# Mutating a minibinder against a recombinase catalytic domain protein

The target is a resolvase/invertase-type recombinase catalytic domain-containing protein from Alphaproteobacteria, possibly a single domain of it: MELARAVDRHHRGLTVHINKVHSVRTLALVARELGEDAEWLADLASELEPEDGLIWVYDPEHQDGTMGFSEFGIESLRNLIDIHRSTTK

The starting design is a minibinder of 90 residues: SRILLSMLKKLMGRNVAIPFPREDGKHPIFVFAGGKLFFASSSEPPEDEIEFNYDPNVSDEEFEAFLDSLSEEEREKLEELLERVIEKLQ

In silico complex, binder last:
Amino acid sequence: MELARAVDRHHRGLTVHINKVHSVRTLALVARELGEDAEWLADLASELEPEDGLIWVYDPEHQDGTMGFSEFGIESLRNLIDIHRSTTK
Amino acid sequence: SRILLSMLKKLMGRNVAIPFPREDGKHPIFVFAGGKLFFASSSEPPEDEIEFNYDPNVSDEEFEAFLDSLSEEEREKLEELLERVIEKLQ
């Protein structure tokens, strides 16, 4: 398995899980945390590319998936919010 | 399992997270991001408003041990889930 070979050798330190913990937050959570409408955020996020931090979440109960965001994806989304609010009213 | 690994390889290069709830109350999560596969576990079931935390330093040994721990029923469910995700990403 090639996936963890590059990161495997850094599995030390004070508490390795604390230093490099990554997160994915679902659209519904991000909307609540930012105080924004979830449907509007979904429209904005449709402009994002995967390298902008958009990560789709699929589980057995959600066949169509839901949008999720890495920490970088949330920053990308904040930038889009600023852009769309600064254009016109 | 060769079938599971083949499906996981098809997901390399995508950016998706795939939680897989288990009956023991632990919910492993496959996170494909940046051309890599990360493996995590959550004590909370998937919900509409949830945060998944994952550690990029999980070893291949831990991941393979997880795969070996699957019952035949769990393996079939995981294969069905992965197949559905692969089809959605076409």

The site centers on two target strands, Val21 to Thr26 and Leu54 to Tyr58. The binder's fourth strand pairs with the former through backbone hydrogen bonds from Phe52 and Tyr54, and its first strand pairs with the latter through Asn15 and Ala17. Binder Glu49 and Glu51 form salt bridges with target Arg32 and Arg25, respectively, while the binder's third helix lies against target Tyr58 and the loop that follows it.

All structures here are computed, and every effect on binding is predicted from those models rather than measured. Each mutant is made from, and compared with, the incumbent, meaning the best design so far.

1. What happens with E49M in a binder loop and R84V in the third helix? Predicted binding is about the same, so the starting design remains the incumbent. Binder Glu49 lies against target Ala28 and Leu29 and pairs with Arg32; methionine gives up the salt bridge and rests on target Arg25 and Leu29. Binder Val84 still meets target Gln63, now joined by binder Leu81. The new packing may offset the lost charge pair.

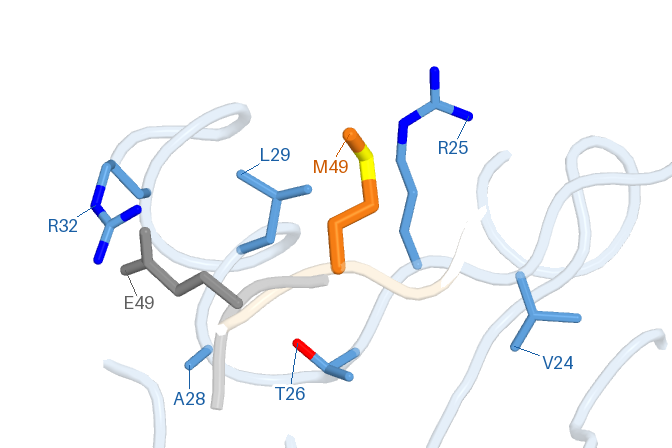
E49M is shown near target Arg25, Ala28, Leu29 and Arg32, with the old side chain gray, the new one orange and target residues blue. Each close-up shows one of several predicted models, with close polar atoms joined by dashes; the text follows the consensus of the predictions, so the two can differ.

2. How does the binder fare with S59G in a loop and V85L in the third helix? The mutant is level with the incumbent by the score and is not kept. Binder position 59 has no lasting target contact in either form, and leucine covers target Tyr58 as valine does. The pose shifts: binder Ile50 reaches target Val57 and binder Phe52 reaches target His22, while binder Leu81 leaves target Asp59. Position 85 seems to accommodate a larger aliphatic side chain.

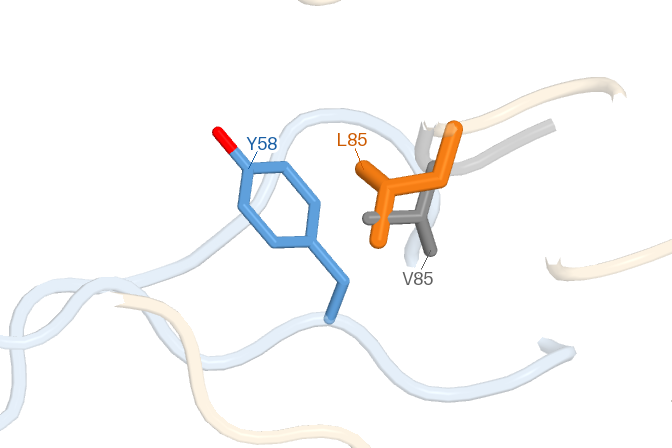
V85L appears beside target Tyr58, with the old binder laid onto the new pose.

3. What about Y54T in the fourth strand together with K88Y in the third helix? Predicted binding hardly changes, and the incumbent stays. Binder Thr54 keeps the backbone pairing with target His22, but trades packing against His22 and Ser23 for packing and a hydrogen bond with target Val21. Binder Tyr88 stays on target Tyr58 and replaces the salt bridge to target Asp64 with packing and a hydrogen bond to its backbone. Binder Asp60 also comes near the like-charged target Glu2. These exchanges may roughly cancel.

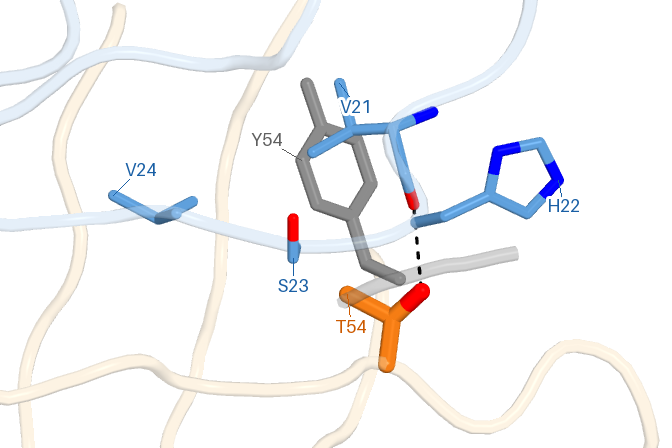
Y54T is drawn with target Val21, His22, Ser23 and Val24.

4. What follows from F52I in the fourth strand and V85N in the third helix? This mutant is a poorer predicted binder and is dropped. Binder Ile52 retains the backbone pairing and packing with target Val24, and binder Asn85 still touches target Tyr58. However, binder Leu81 loses target Asp59, and binder Lys88 loses its salt bridge to target Asp64. A polar amide may suit the tyrosine ring less well than valine, or the aromatic ring at 52 may be missed; the pair cannot separate these possibilities.

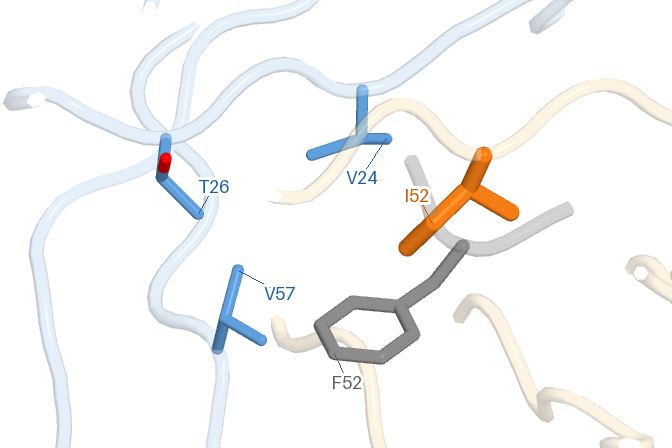
F52I is shown among target Val24, Thr26 and Val57.

5. Does combining R84Y and K88I, both in the third helix, make a difference? Not appreciably by the score, so neither is carried forward. Binder Tyr84 keeps contact with target Gln63 and adds a hydrogen bond to its backbone. Binder Ile88 remains against target Tyr58 but cannot form a salt bridge with target Asp64. Lysine's hydrocarbon stem, which isoleucine can mimic, may matter here as much as its charge.

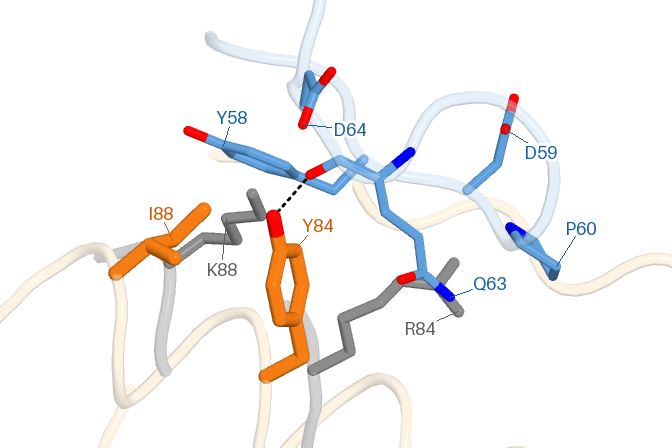
R84Y and K88I appear with target Tyr58, Gln63 and Asp64.

6. What does L89M do on its own in the third helix? It leaves predicted binding essentially unchanged, and the incumbent stands. Binder Leu89 only grazes target Tyr58, whereas the longer, flexible methionine settles against the ring. Other binder residues already cover this tyrosine, which may be why further contact adds little.

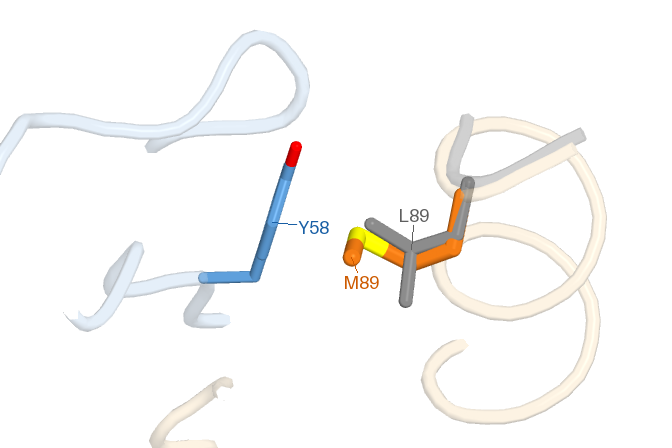
L89M is shown next to target Tyr58, with the old binder laid onto the new pose.

7. How do N57Y in a loop and R84D in the third helix affect the design? They are predicted to diminish binding and are discarded. Binder position 57 makes no consistent target contact before or after. The short Asp84 scarcely reaches target Gln63, against which arginine rests, and binder Glu49 loses its packing with target Leu29. An acid near the target's Asp59 and Asp64 could be unfavorable, although N57Y cannot be ruled out.

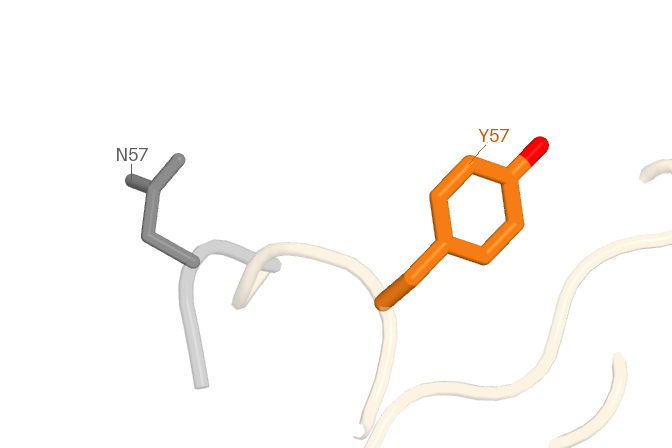
N57Y is shown with the old binder laid onto the new pose and no target residue close enough to draw.

8. What comes of L5V in the first helix, I18K in the first strand and D48P in a loop? The mutant is far inferior by the score, and the incumbent remains. Beforehand, binder Leu5 has no stable target contact, Ile18 just brushes target Tyr58, and Asp48 makes a backbone hydrogen bond with target Thr26. The mutant cannot be placed reliably, so there are no new contacts to explain the result. Lysine might disrupt hydrophobic packing and proline might distort the loop, but no single mutation can be blamed.

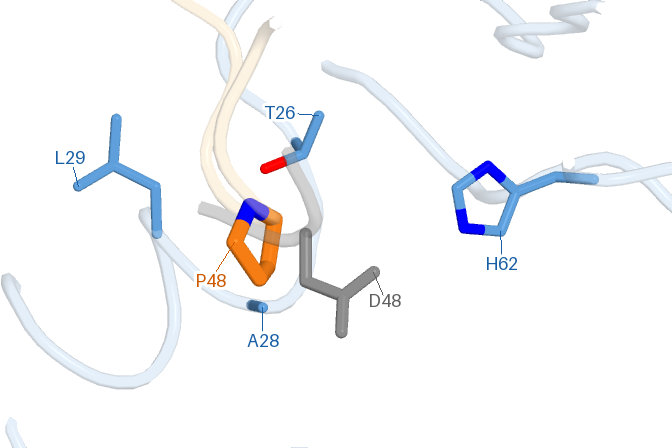
D48P appears near target Thr26, Ala28, Leu29 and His62, with the mutant laid onto the earlier design's pose.

9. Where do E64D in the second helix and R84P in the third leave the binder? It is about as good a predicted binder as the incumbent, which is retained. Binder position 64 has no regular partner on the target with either acid. Binder Pro84 loses the contact with target Gln63, and the pose shifts. Since proline also tends to disturb helices, this tolerance suggests that the interface depends little on that contact.

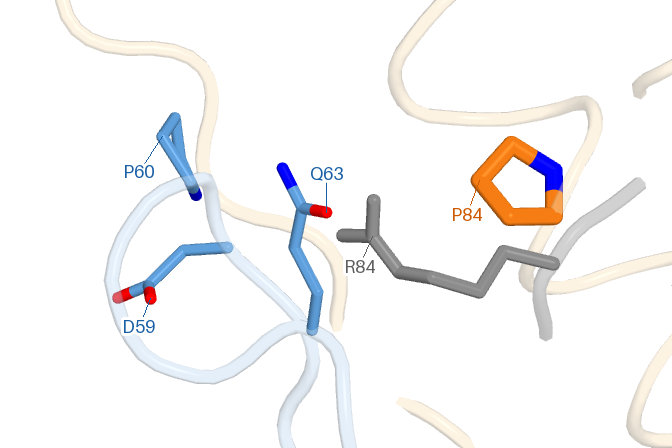
R84P is drawn with target Asp59, Pro60 and Gln63.

10. What is the effect of P46K in a loop plus V85Y in the third helix? The result is a poorer predicted binder, which is set aside. In the incumbent, binder Pro46 has no persistent target contact and Val85 sits against target Tyr58. The mutant's placement is too uncertain for its contacts to be read. Tyrosine may be too bulky where valine and leucine fit, or the loop may need proline's rigidity.

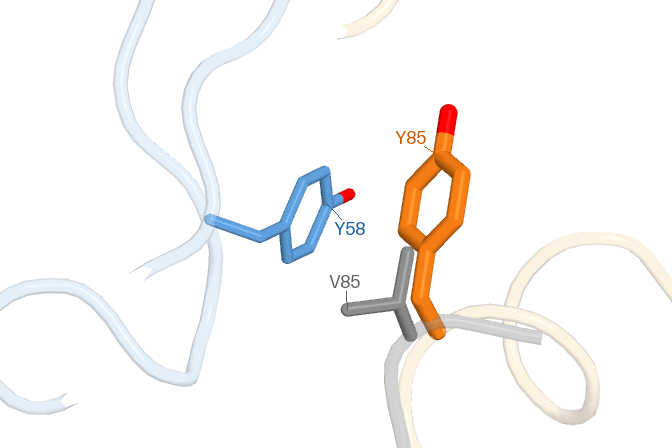
V85Y is shown beside target Tyr58.

11. How does the design respond to E47N in a loop and F52Y in the fourth strand? The pair is predicted to boost binding, and this mutant becomes the incumbent. Binder Asn47 lightly touches target Thr26, where glutamate has no steady contact. Binder Tyr52 keeps the backbone pairing with target Val24 but no longer packs against it, and binder Pro46 now meets target Asp59. The loop may sit more favorably, though these small changes do not show which mutation is responsible.

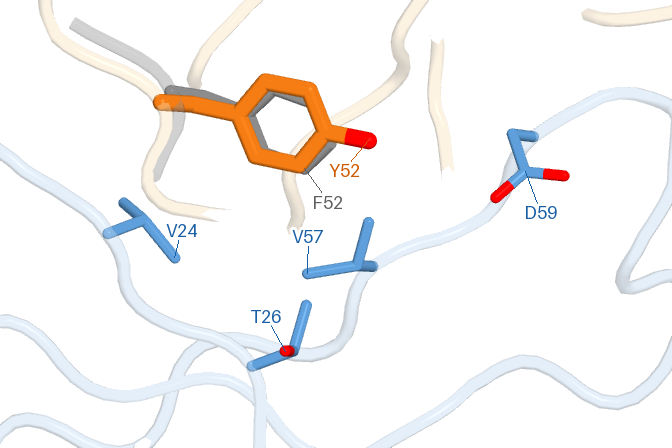
F52Y appears among target Val24, Thr26, Val57 and Asp59.

12. What if the loop takes E49Q and the fourth strand Y52H? The mutant is inferior by the score and is not adopted. Neutral Gln49 on the binder loses the salt bridge, only skimming target Ala28 and Arg32, and binder His52 loses the backbone pairing with target Val24. The pose shifts, separating binder Pro46, Asp48 and Ile50 from their packing or hydrogen bonds with target Asp59, His62 and Thr26, respectively. New packing of binder Phe38 on target Val21 and binder Tyr54 on target Val24 apparently cannot make up for the loosened strand and loop.

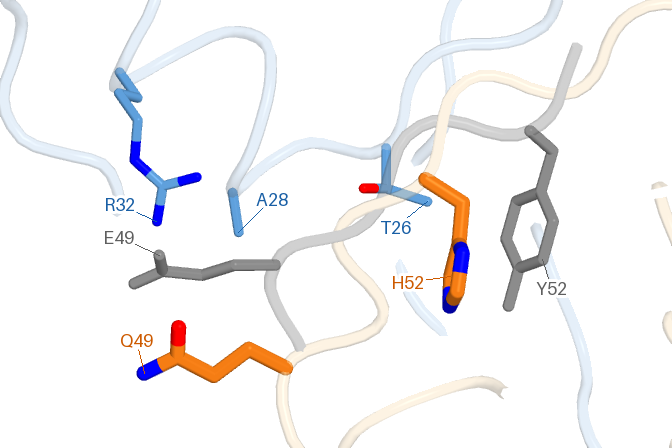
Y52H and E49Q are shown with target Thr26, Ala28 and Arg32, the old binder laid onto the new pose.

13. What does I50S alone do in the loop before the fourth strand? It yields a better predicted binder, which takes over as the incumbent. Binder Ser50 makes the same backbone hydrogen bonds with target Thr26 as isoleucine. Elsewhere, binder Pro46 leaves target Asp59, while binder Glu51 leaves target Ser23 and nears the like-charged target Glu33. These contacts do not explain the gain; a small polar side chain may simply suit a loop that engages through its backbone.

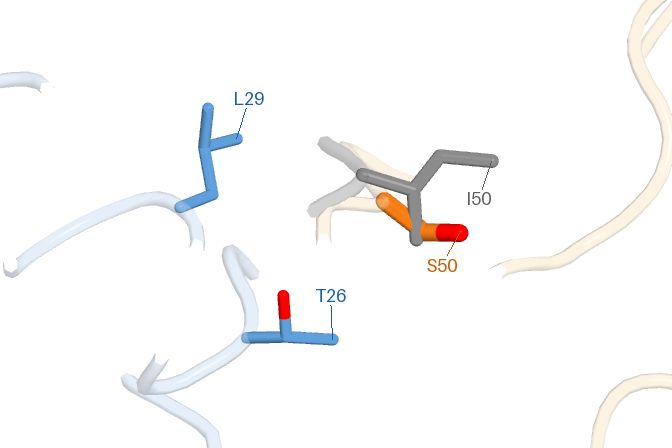
I50S is drawn beside target Thr26 and Leu29.

14. How about P19V in the first strand, with Y52F restoring the fourth strand's original residue? This mutant is superior by the score, and both mutations are carried forward. Binder Pro19 rests on target Val57 and Asp59 but has no amide hydrogen to donate. Valine has one, and exchanges that packing for a backbone hydrogen bond with target Tyr58. Binder Phe52 keeps its pairing and packs against target Val24 and Val57. Binder Pro46 regains target Asp59, while binder Asp48 and Leu89 lose target His62 and Tyr58, respectively. Extended strand pairing is a plausible source of the gain, though P19V is not tested alone.

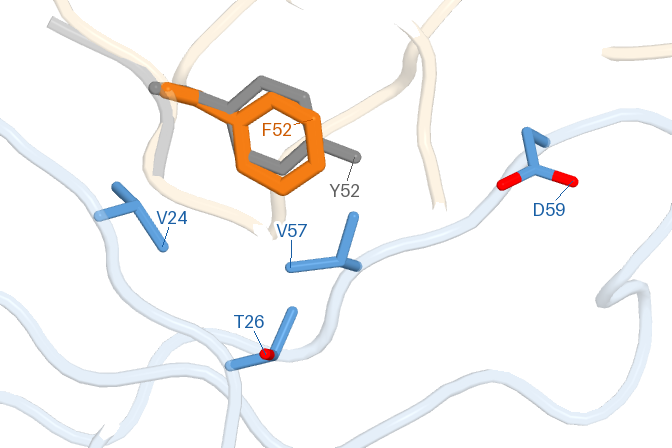
Y52F is shown with target Val24, Thr26, Val57 and Asp59.

15. What results from P56E alone, in the loop after the fourth strand? It is predicted to diminish binding, so the incumbent stays. Binder Pro56 leans on target His22, whereas glutamate finds no lasting partner. Binder Tyr54 gains contact with target Val24, but binder Pro46 loses target Asp59. In this background, a flexible side chain seems to give up proline's packing without replacing it.

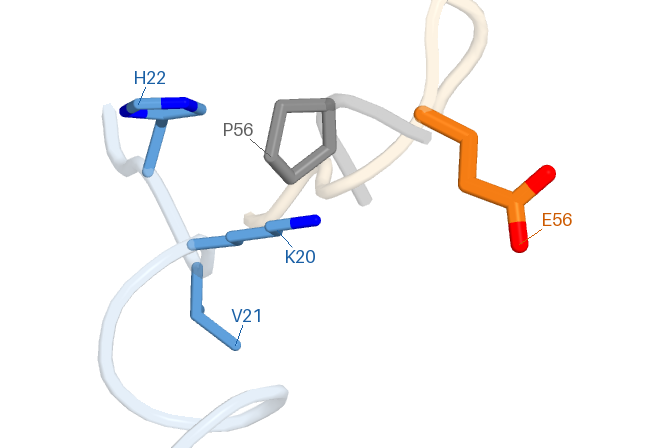
P56E appears near target Lys20, Val21 and His22.

16. What does F52Y in the fourth strand do by itself? Predicted binding is much the same, and the incumbent keeps phenylalanine. Binder Tyr52 preserves the backbone pairing with target Val24 and the packing against target Val57, but loses the packing with Val24. Its hydroxyl gains no hydrogen bond to the target. The two rings look interchangeable here, which points to P19V as the likelier contributor in mutant 14.

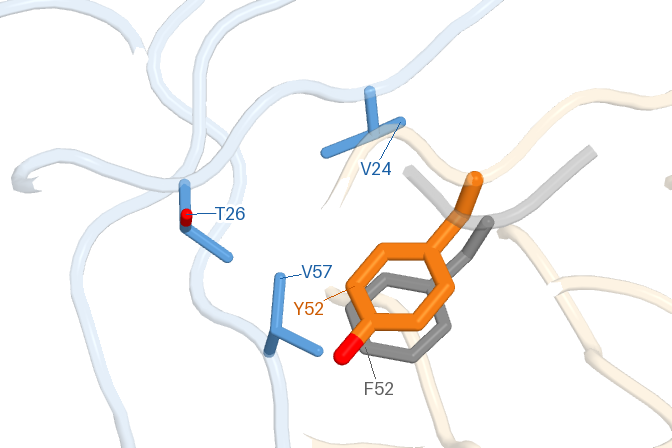
F52Y is drawn with target Val24, Thr26 and Val57.

17. What happens when H27Y in the second strand accompanies F52Y and P56E? The combination is predicted to boost binding and becomes the incumbent. Binder Tyr27 just reaches target Pro60, where histidine has no stable contact. Binder Tyr52 keeps its backbone pairing and its contact with target Val57, and trades packing on target Val24 for packing and a hydrogen bond with target Asp59. Binder Glu56 now pairs its backbone with target Lys20, lies against Lys20 and His22, and hydrogen bonds to His22. Binder Val16 gains packing on target Trp56, and binder Val19 takes over target Asp59 and Pro60 from binder Leu81. Because F52Y alone is neutral and P56E alone is unfavorable, the mutations appear to depend on one another, though H27Y is never isolated.

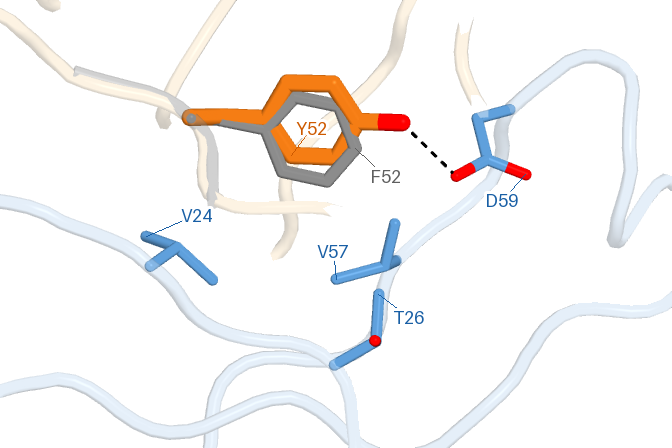
F52Y is shown amid target Val24, Thr26, Val57 and Asp59.

Mutant 17 is the best design overall and a far better predicted binder than the start, with a confidently modelled interface. It carries P19V, H27Y, E47N, I50S, F52Y and P56E: SRILLSMLKKLMGRNVAIVFPREDGKYPIFVFAGGKLFFASSSEPPNDESEYNYDENVSDEEFEAFLDSLSEEEREKLEELLERVIEKLQ

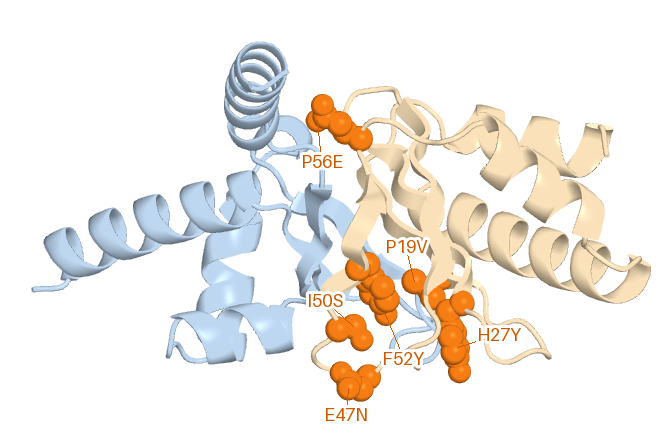
The whole final complex shows the target in pale blue and the binder in pale orange, with side chains that differ from the start as orange spheres.

Against this target, the predictions favor a binder that pairs its backbone with both target strands for as long a stretch as it can. Binder Asn15, Ala17 and Val19 engage target Trp56 and Tyr58, and position 19 seems best served by a residue able to donate a backbone hydrogen bond. Binder Ser50, Tyr52, Tyr54 and Glu56 follow target Thr26, Val24, His22 and Lys20, respectively. Serine is favored over isoleucine at 50, and phenylalanine or tyrosine suits 52. Glutamate at 56 is favored only in the company of binder Tyr27 and Tyr52.

Around these strands, the best model keeps acids at binder positions 49 and 51 facing target Arg32 and Arg25, an aliphatic residue at 85 against target Tyr58, and a side chain at 88 that can pack on the same ring. Third-helix mutations bring no predicted gain in the combinations tried. The predictions argue for avoiding isoleucine or histidine at binder position 52, asparagine or tyrosine at 85, aspartate at 84, and especially the combination of L5V, I18K and D48P, though each of these cautions comes from a mutant with more than one change.